Fitting a Helical Minibinder to a Bacterial Response Regulator

A surface rich in lysine and arginine, interrupted by serines and aromatic rings, poses a problem of compensation. Its polar groups are comfortable in water, and a binder that covers them must replace the interactions it takes away. The target here, a bacterial response regulator, offers such a surface to a 77-residue minibinder with two helices.

Target sequence: MISVLVANINEFYRAGVGAIISATTGMKIVGEVKDSTGAVRWCRDHHADIVLLDIGFPSMSGLDAARKISRYASETKVIILTDEHALISPYKVMSSGAAGYLYQSSDRMDLLHAIRIISRGQRYVDSDIAQQTILDTRLHAHDSNPLDKLSHQERQVMVMISQGIKVTQIADKMCLSSKTVNSYRYRIFSKLNIDGDIKLTHLALRYGLIHIDSVVPPVSADSGGHNDHIPAVSRE

Starting binder: MTLEEIRKELEEAFDKASDKLDRRIYEISGAVRKDHGGVSESRVDALIDAAFDYVMALNEMADDILDVVDDMIEEAQ

This is the structural model for those sequences.
């Protein structure tokens, strides 16, 4: 019987994963938490074999939580879940003491497979993430990834700046003031020894934080400039 | 001066102060990273991180102050 803690800010994700695990023979949900501090605290007070941990918690990065859980609860295996871009290298993730690294969008059978492998003491990295690591290692042999110096919040800001998102929009998305987002920008510039958003974007591309399509907005098939109707979804 | 004018003036003052500190700390960090006189890179990183943490703390205090003014504006209605 594999006991699983789900740590994710998204209520629908927690409910969906909870249903999948509850329906699976040999697995059970033992708790749910919505932030990284809660996950660390839960693992100090209770036991889970597996923790499914979202990397993108606002108050404490999932990576920092994984380090603390690995230190305080050595029998607990941490699986880090990330969004589609795998913003942090597998090397950095596995160095935190995590046993697994997958996309949140992973197929349910891949997730269940990873849980079983990791519960037996092995490690598991999503094949697409692993392939990206192999390419990055060959391109940067013998060099550390300079983005390893950045906190999760700094990486979030770096990604959004690199995508051309305005500071005021970033502030809204992160629930921060514009002055605090600008403070993150300068902190990133200092840590990476760069002087502006153009070089920041080049580094984000070089080290795999973003894809070229997300930097240059694609011109849609309807780029003729006309949107003749409003979306069908309306509030009632 | 109205409370709304006070809020605007305070926010602009806080924004200018934060930007000035961030730019200056960034400039200093560039100089320190070029020549840190035998002090370890990790100690230099910690110093620069602490300096930016100071600005972050000031930004949080500024936001708290603006929240107080917002509450006062709401009370006056």
């Amino acid at each position: 019987m594999i006991s699983v803690l789900v740590a994710n800010i998204n209520e629908f994700y927690r409910a969906g994963v909870g249903a999948i695990i509850s329906a699976t023979t040999g697995m059970k949900i033992v708790g749910e938490v919505k932030d990284s501090t809660g996950a660390v605290r839960w693992c100090r007070d209770h036991h889970a074999d597996i923790v499914l941990l979202d990397i993108g918690f606002p108050s404490m990065s999932g990576l920092d939580a994984a380090r603390k859980i690995s230190r305080y609860a050595s029998e607990t295996k941490v699986i880090i879940l990330t969004d589609e871009h795998a913003l942090i290298s597998p090397y950095k993730v596995m160095s935190s003491g995590a046993a697994g690294y997958l996309y949140q969008s992973s197929d349910r059978m891949d997730l269940l497979h990873a849980i079983r492998i990791i519960s037996r003491g092995q490690r598991y990295v999503d094949s697409d993430i692993a392939q990206q690591t192999i390419l990055d290692t060959r391109l940067h042999a013998h060099d550390s990834n300079p983005l390893d110096k950045l906190s999760h919040q700094e990486r979030q800001v770096m990604v959004m700046i690199s995508q051309g998102i305005k500071v005021t929009q970033i502030a809204d998305k992160m629930c921060l003031s514009s002055k605090t987002v600008n403070s993150y920008r300068y902190r990133i510039f200092s840590k990476l020894n760069i002087d502006g958003d153009i070089k920041l974007t080049h580094l984000a591309l070089r080290y795999g934080l973003i894809h070229i399509d997300s930097v240059v907005p694609p011109v849609s098939a309807d780029s003729g400039g006309h949107n003749d109707h409003i979306p069908a979804v309306s509030r009632e | 001066m109205t409370l709304e004018e006070i809020r605007k003036e305070l926010e602009e003052a806080f924004d200018k102060a934060s930007d000035k500190l961030d730019r200056r700390i960034y400039e200093i960090s560039g100089a320190v990273r070029k020549d840190h006189g035998g002090v370890s890179e990790s100690r230099v990183d910690a110093l620069i991180d602490a300096a930016f943490d100071y600005v972050m703390a000031l930004n949080e205090m500024a936001d708290d102050i603006l929240d107080v003014v917002d509450d006062m504006i709401e009370e006056a209605q």

Every structure and every change in binding below comes from computation, not measurement. Each mutant is made from and compared with the parent, the best design so far. Mutations always refer to the binder.

1. R23Q/D49W/F52L alters Arg23 in the first helix and Asp49 and Phe52 in the second. Arg23 lies against target Tyr186, Asp49 pairs with target Arg187 and Lys191, and Phe52 covers target Tyr186, Arg187 and Ser190. The change is predicted to hurt badly. No reliable bound structure emerges; lost charge pairing and lost aromatic packing are both plausible causes.

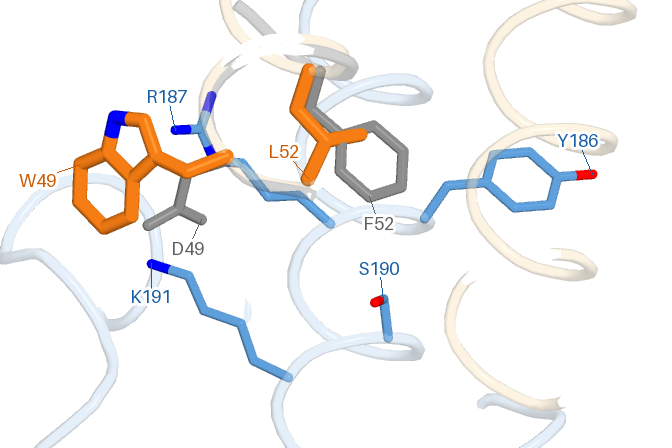
F52L and D49W on the parent's pose, with old side chains gray, new ones orange, and target Tyr186, Arg187, Ser190 and Lys191 blue. Only one of the repeated predictions is pictured each time, with dashes for its possible hydrogen bonds; only those that persist from model to model count as bonds in the text.

2. D15G/D63S replaces two aspartates, one on each helix, that form salt bridges with target Lys179. Asp63 also hydrogen bonds to target Ser177. Compared with the parent, the mutant shows a large loss of predicted affinity. Its placement is uncertain, but the lysine would lose both acidic partners, and glycine may also weaken the helix.

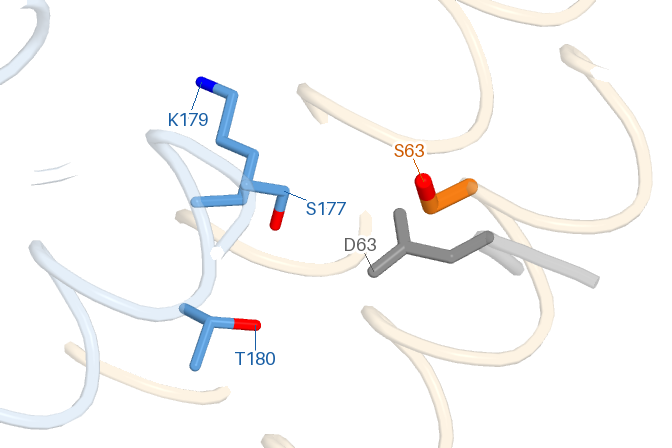
D63S beside target Ser177, Lys179 and Thr180.

3. R33G/E41Y changes Arg33, which hydrogen bonds to the backbone of target Ser190, and Glu41, which has no lasting target contact. Computed binding is on par with the parent's, and the parent is retained. Neither new residue engages the target, although small contacts appear elsewhere with target Arg187 and Thr180. The arginine's hydrogen bond seems dispensable here.

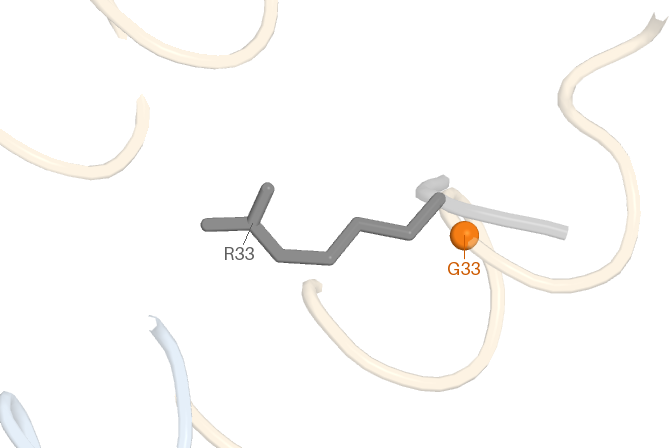
R33G, with the parent laid onto the mutant's pose.

4. N59Q lengthens a second-helix amide that rests on target Lys179 and hydrogen bonds to target Ser183. With N59Q in place, the binder is predicted to underperform the parent by a wide margin. No dependable complex results. Since the amide is preserved, the extra methylene probably spoils a close fit.

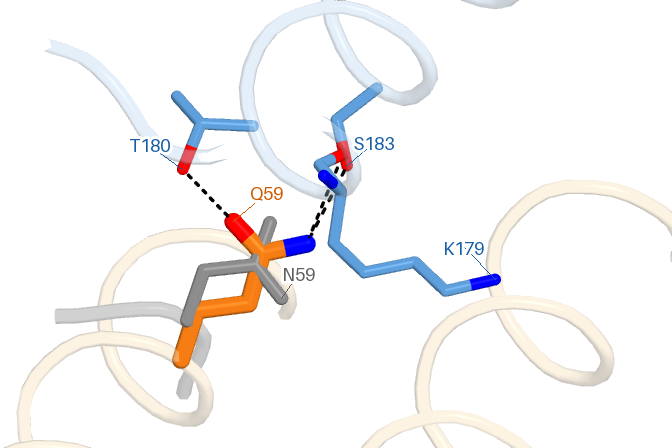
N59Q near target Lys179, Thr180 and Ser183.

5. D45S/F52P/D53R falls within the second helix. Asp45 has no regular partner, Phe52 covers the patch around target Tyr186, and Asp53 pairs with target Arg187. The computed call is much worse. New contacts cannot be assigned, but proline tends to break helices, and an arginine at 53 would likely repel its former partner.

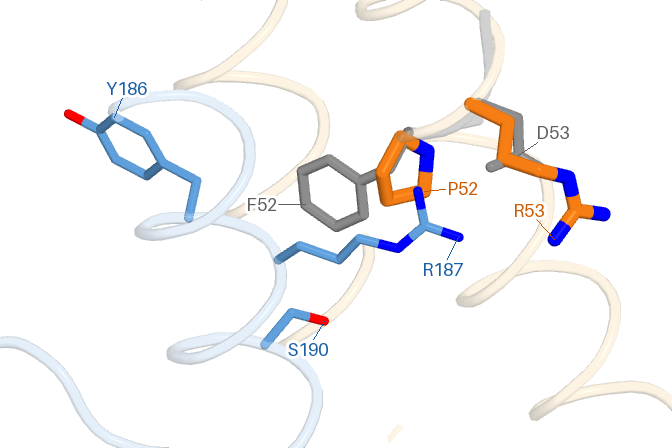
F52P and D53R on the parent's pose, with target Tyr186, Arg187 and Ser190.

6. R23V/Y26W/D45L changes Arg23, next to target Tyr186, the unengaged Asp45, and Tyr26. This first-helix tyrosine lies against target Tyr186, Phe189 and Ser190 and hydrogen bonds to the backbone of target Ile194. In the prediction, the change seems to help, and the mutant becomes the parent. Trp26 keeps the tyrosine's contacts and reaches target Asp195, Val23 still meets Tyr186, and Leu45 remains free. Binder Arg33 adds contacts with target Lys191 and Asn193. The larger ring may fill the site better, although no single mutation can be credited.

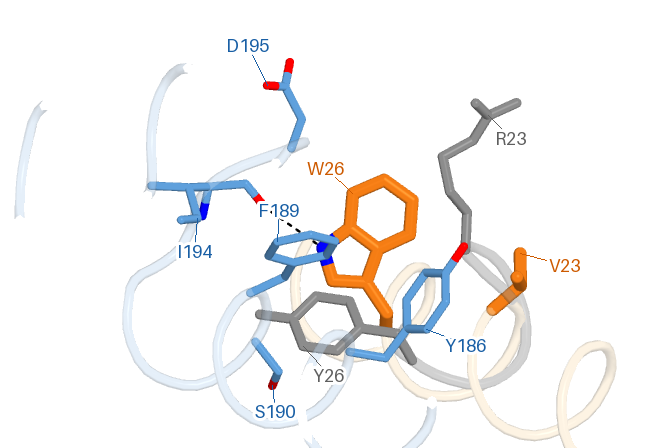
Y26W and R23V with target Tyr186, Phe189, Ser190, Ile194 and Asp195.

7. D22T/W26N replaces that tryptophan along with Asp22, which hydrogen bonds to target Ser183 and touches target Tyr186. Relative to the parent, predicted affinity falls sharply. Thr22 keeps a hydrogen bond to Ser183. Asn26 touches Tyr186 and bonds to the backbone of target Ser190, but no longer reaches target Phe189, Ile194 or Asp195. Losing the ring is a likely contributor.

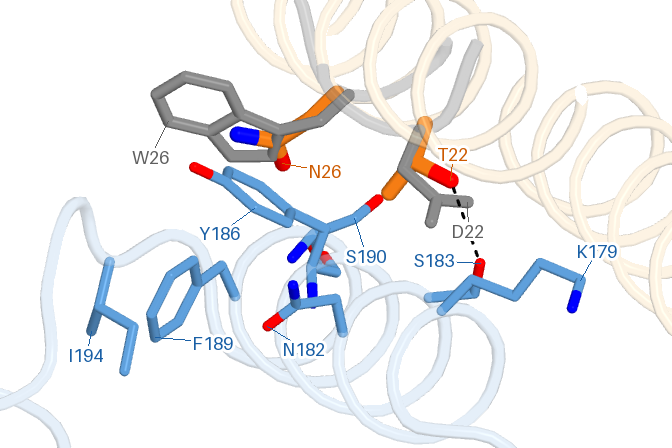
W26N and D22T near target Ser183, Tyr186, Phe189, Ser190 and Ile194.

8. F14Q/D71N changes Phe14, which lies against target Lys179, and Asp71, which grazes target Lys68. Modelled binding is far worse than the parent's. Without a trustworthy structure the cause is unclear, though glutamine may support the lysine's hydrocarbon stem less well than phenylalanine does.

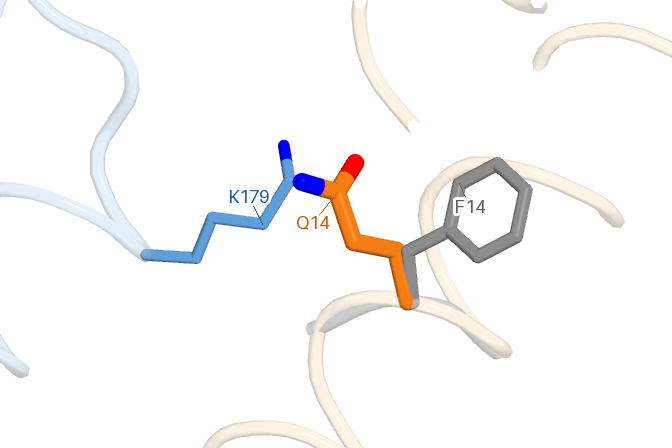
F14Q on the parent's pose, beside target Lys179.

9. W26H/Q77N changes the ring lying on target Tyr186 and Phe189, together with the binder's free terminal residue. With these mutations in place, the binder is expected to match the parent, which is kept. His26 gives up target Ser190 and Asp195 but retains both aromatic neighbours and the hydrogen bond to the Ile194 backbone. A ring with a hydrogen bond donor may therefore matter more than sheer size.

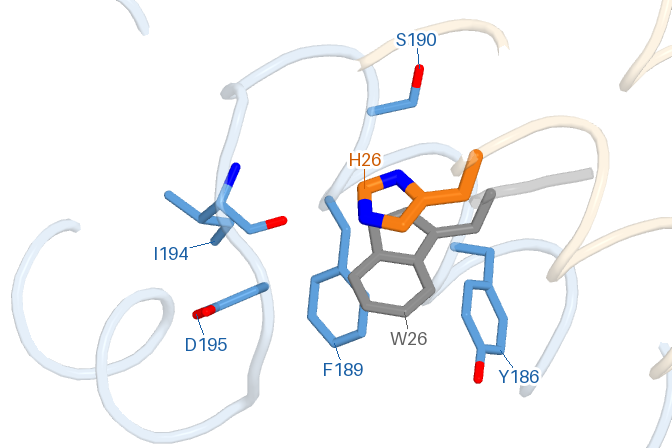
W26H with target Tyr186, Phe189, Ser190, Ile194 and Asp195.

10. D67E lengthens a second-helix acid that sits near the like charge of target Asp64. The predicted verdict is no real difference, so Asp67 stays. Glu67 has no persistent target contact, suggesting that the original repulsion costs little.

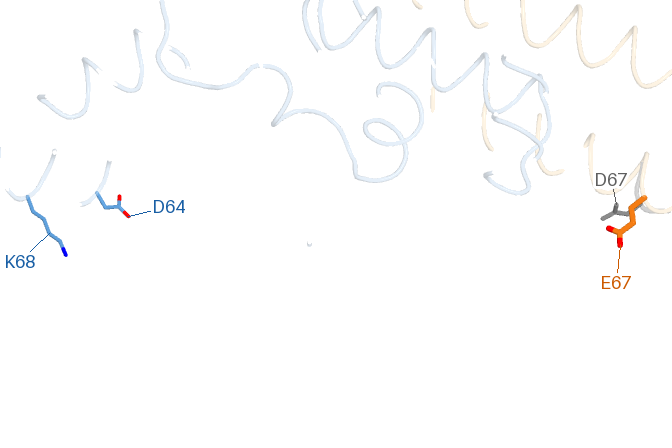
D67E near target Asp64 and Lys68.

11. N59Y puts an aromatic ring where asparagine meets target Lys179 and Ser183. The change is computed to hurt severely, and no convincing bound arrangement is found. Together with N59Q, this suggests that the position has little room for a larger side chain.

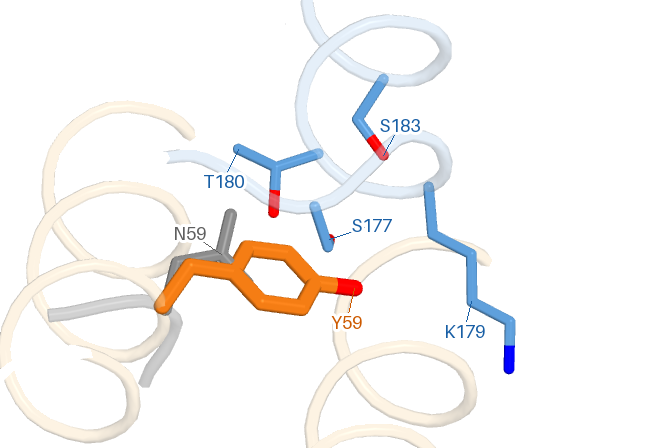
N59Y among target Ser177, Lys179, Thr180 and Ser183.

12. D22N/M61A neutralizes the aspartate against target Ser183 and Tyr186 and shortens Met61, which makes no sustained target contact. Compared with the parent, the mutant gains predicted affinity, and both mutations are carried forward. Asn22 keeps the packing and the hydrogen bond to the serine side chain. Farther away, binder Asp71 and Glu74 form salt bridges with target Arg71 and Lys68, respectively. An amide may be cheaper to bury than a carboxylate, or Ala61 may let the helices settle differently.

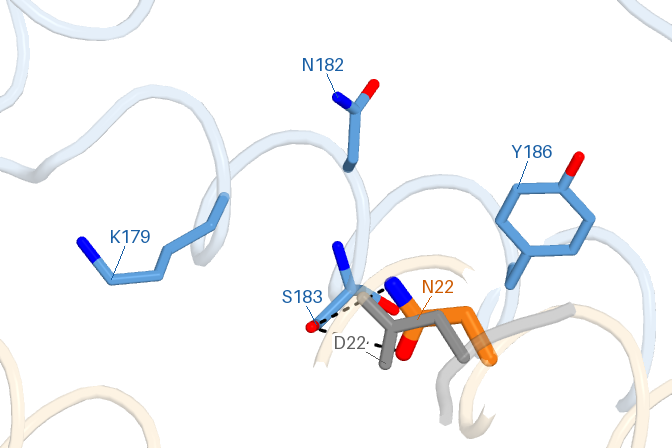
D22N with target Lys179, Asn182, Ser183 and Tyr186.

13. D15E/D49V lengthens the acid paired with target Lys179 and removes one paired with target Arg187. Predicted binding is much poorer than the parent's. The geometry is unresolved, but either a displaced carboxylate or a missing one could be responsible.

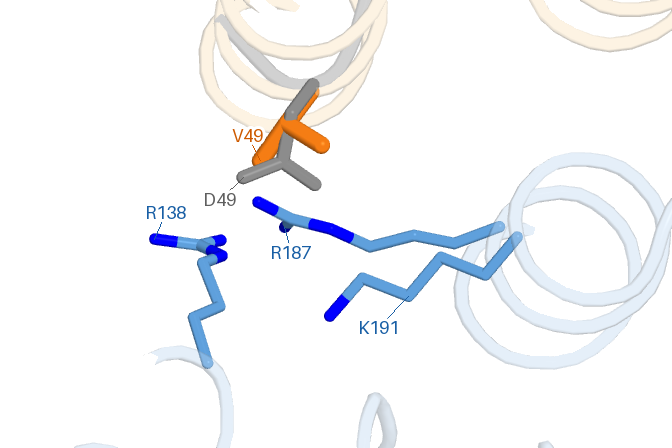
D49V on the parent's pose, with target Arg138, Arg187 and Lys191.

14. D19L replaces a first-helix aspartate that only brushes target Tyr186. With leucine in place, the binder falls far below the parent in the prediction and cannot be placed reliably. The aspartate's slight contact does not explain so large an effect.

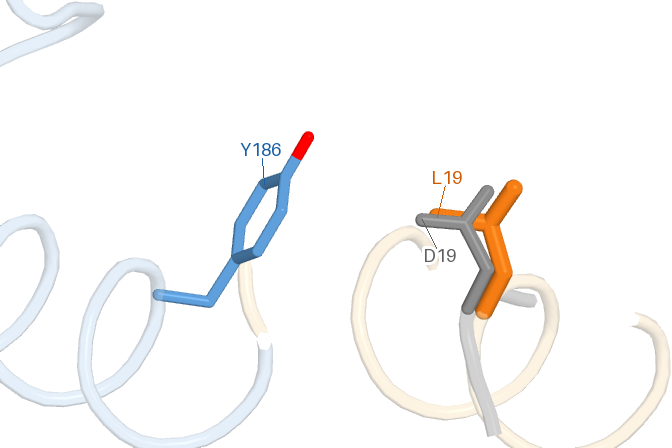
D19L on the parent's pose, beside target Tyr186.

15. F14E/A62D/D71A introduces acids at Phe14, which rests on target Lys179, and Ala62, which just reaches it. It also removes the binder's salt bridge to target Arg71. The computed call is far worse, with no credible complex. Crowding more carboxylates near binder Asp15 and Asp63 may be costly, as may the lost ring and ion pair.

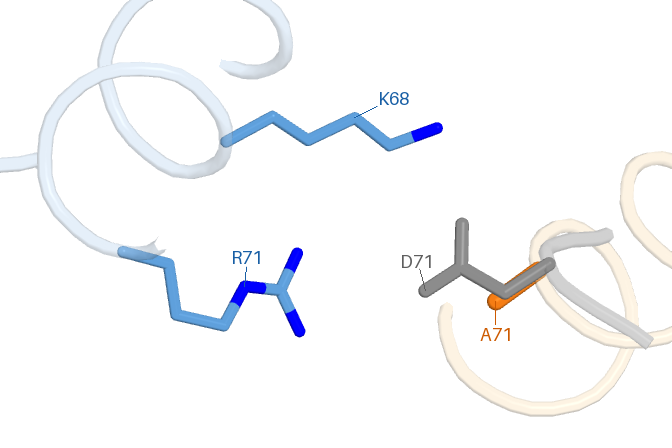
D71A on the parent's pose, with target Lys68 and Arg71.

16. D35N neutralizes a first-helix residue with no stable target contact. The change seems to help predicted binding and is kept. Asn35 also makes no lasting contact, but binder Glu41 now pairs with target Lys149, and Leu45 lies against target Lys149 and Lys191. Binder Ser29 and Phe52 lose contact with target Ser190. The effect appears indirect, perhaps a small shift in how the binder sits.

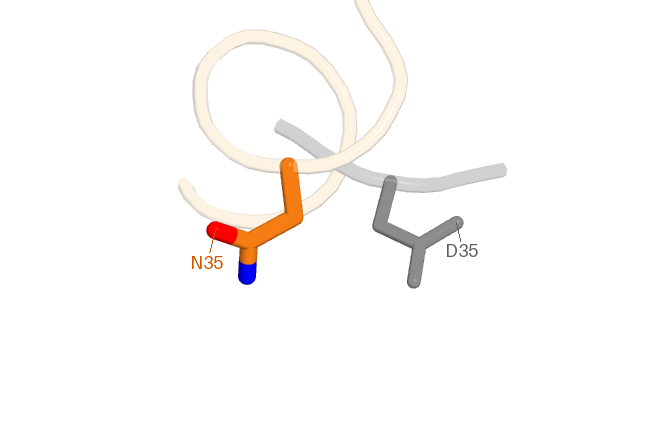
D35N in close-up, with no target residue near enough to be drawn.

The best design is mutant 16, which carries D22N/R23V/Y26W/D35N/D45L/M61A and is predicted to bind far better than the starting binder, with a confidently modelled interface.

Final binder: MTLEEIRKELEEAFDKASDKLNVRIWEISGAVRKNHGGVSESRVLALIDAAFDYVMALNEAADDILDVVDDMIEEAQ

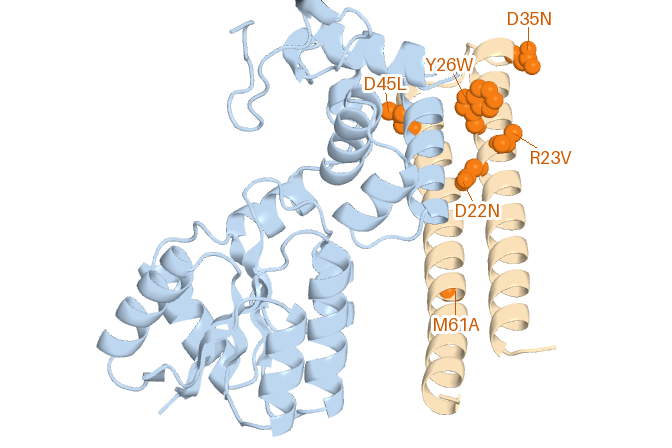
The final complex, with the target pale blue, the binder pale orange, and side chains that differ from the start as orange spheres.

For this target, the predictions favor acids facing the basic residues: binder Asp15 and Asp63 at target Lys179, Asp49 and Asp53 around target Arg187 and Lys191, and Asp71 at target Arg71. Around target Tyr186 they favor aromatic packing, from Phe52 and from a tryptophan or histidine at 26 that also bonds to the target backbone. Short amides at 22 and 59 suit target Ser183. Much of this rests on combined mutations, whereas single mutations support Asn59, Asp19 and Asn35. The predictions disfavor enlarging residue 59 or placing leucine at 19 and, less separably, stripping the paired acids, making Phe14 polar, or putting proline in the second helix.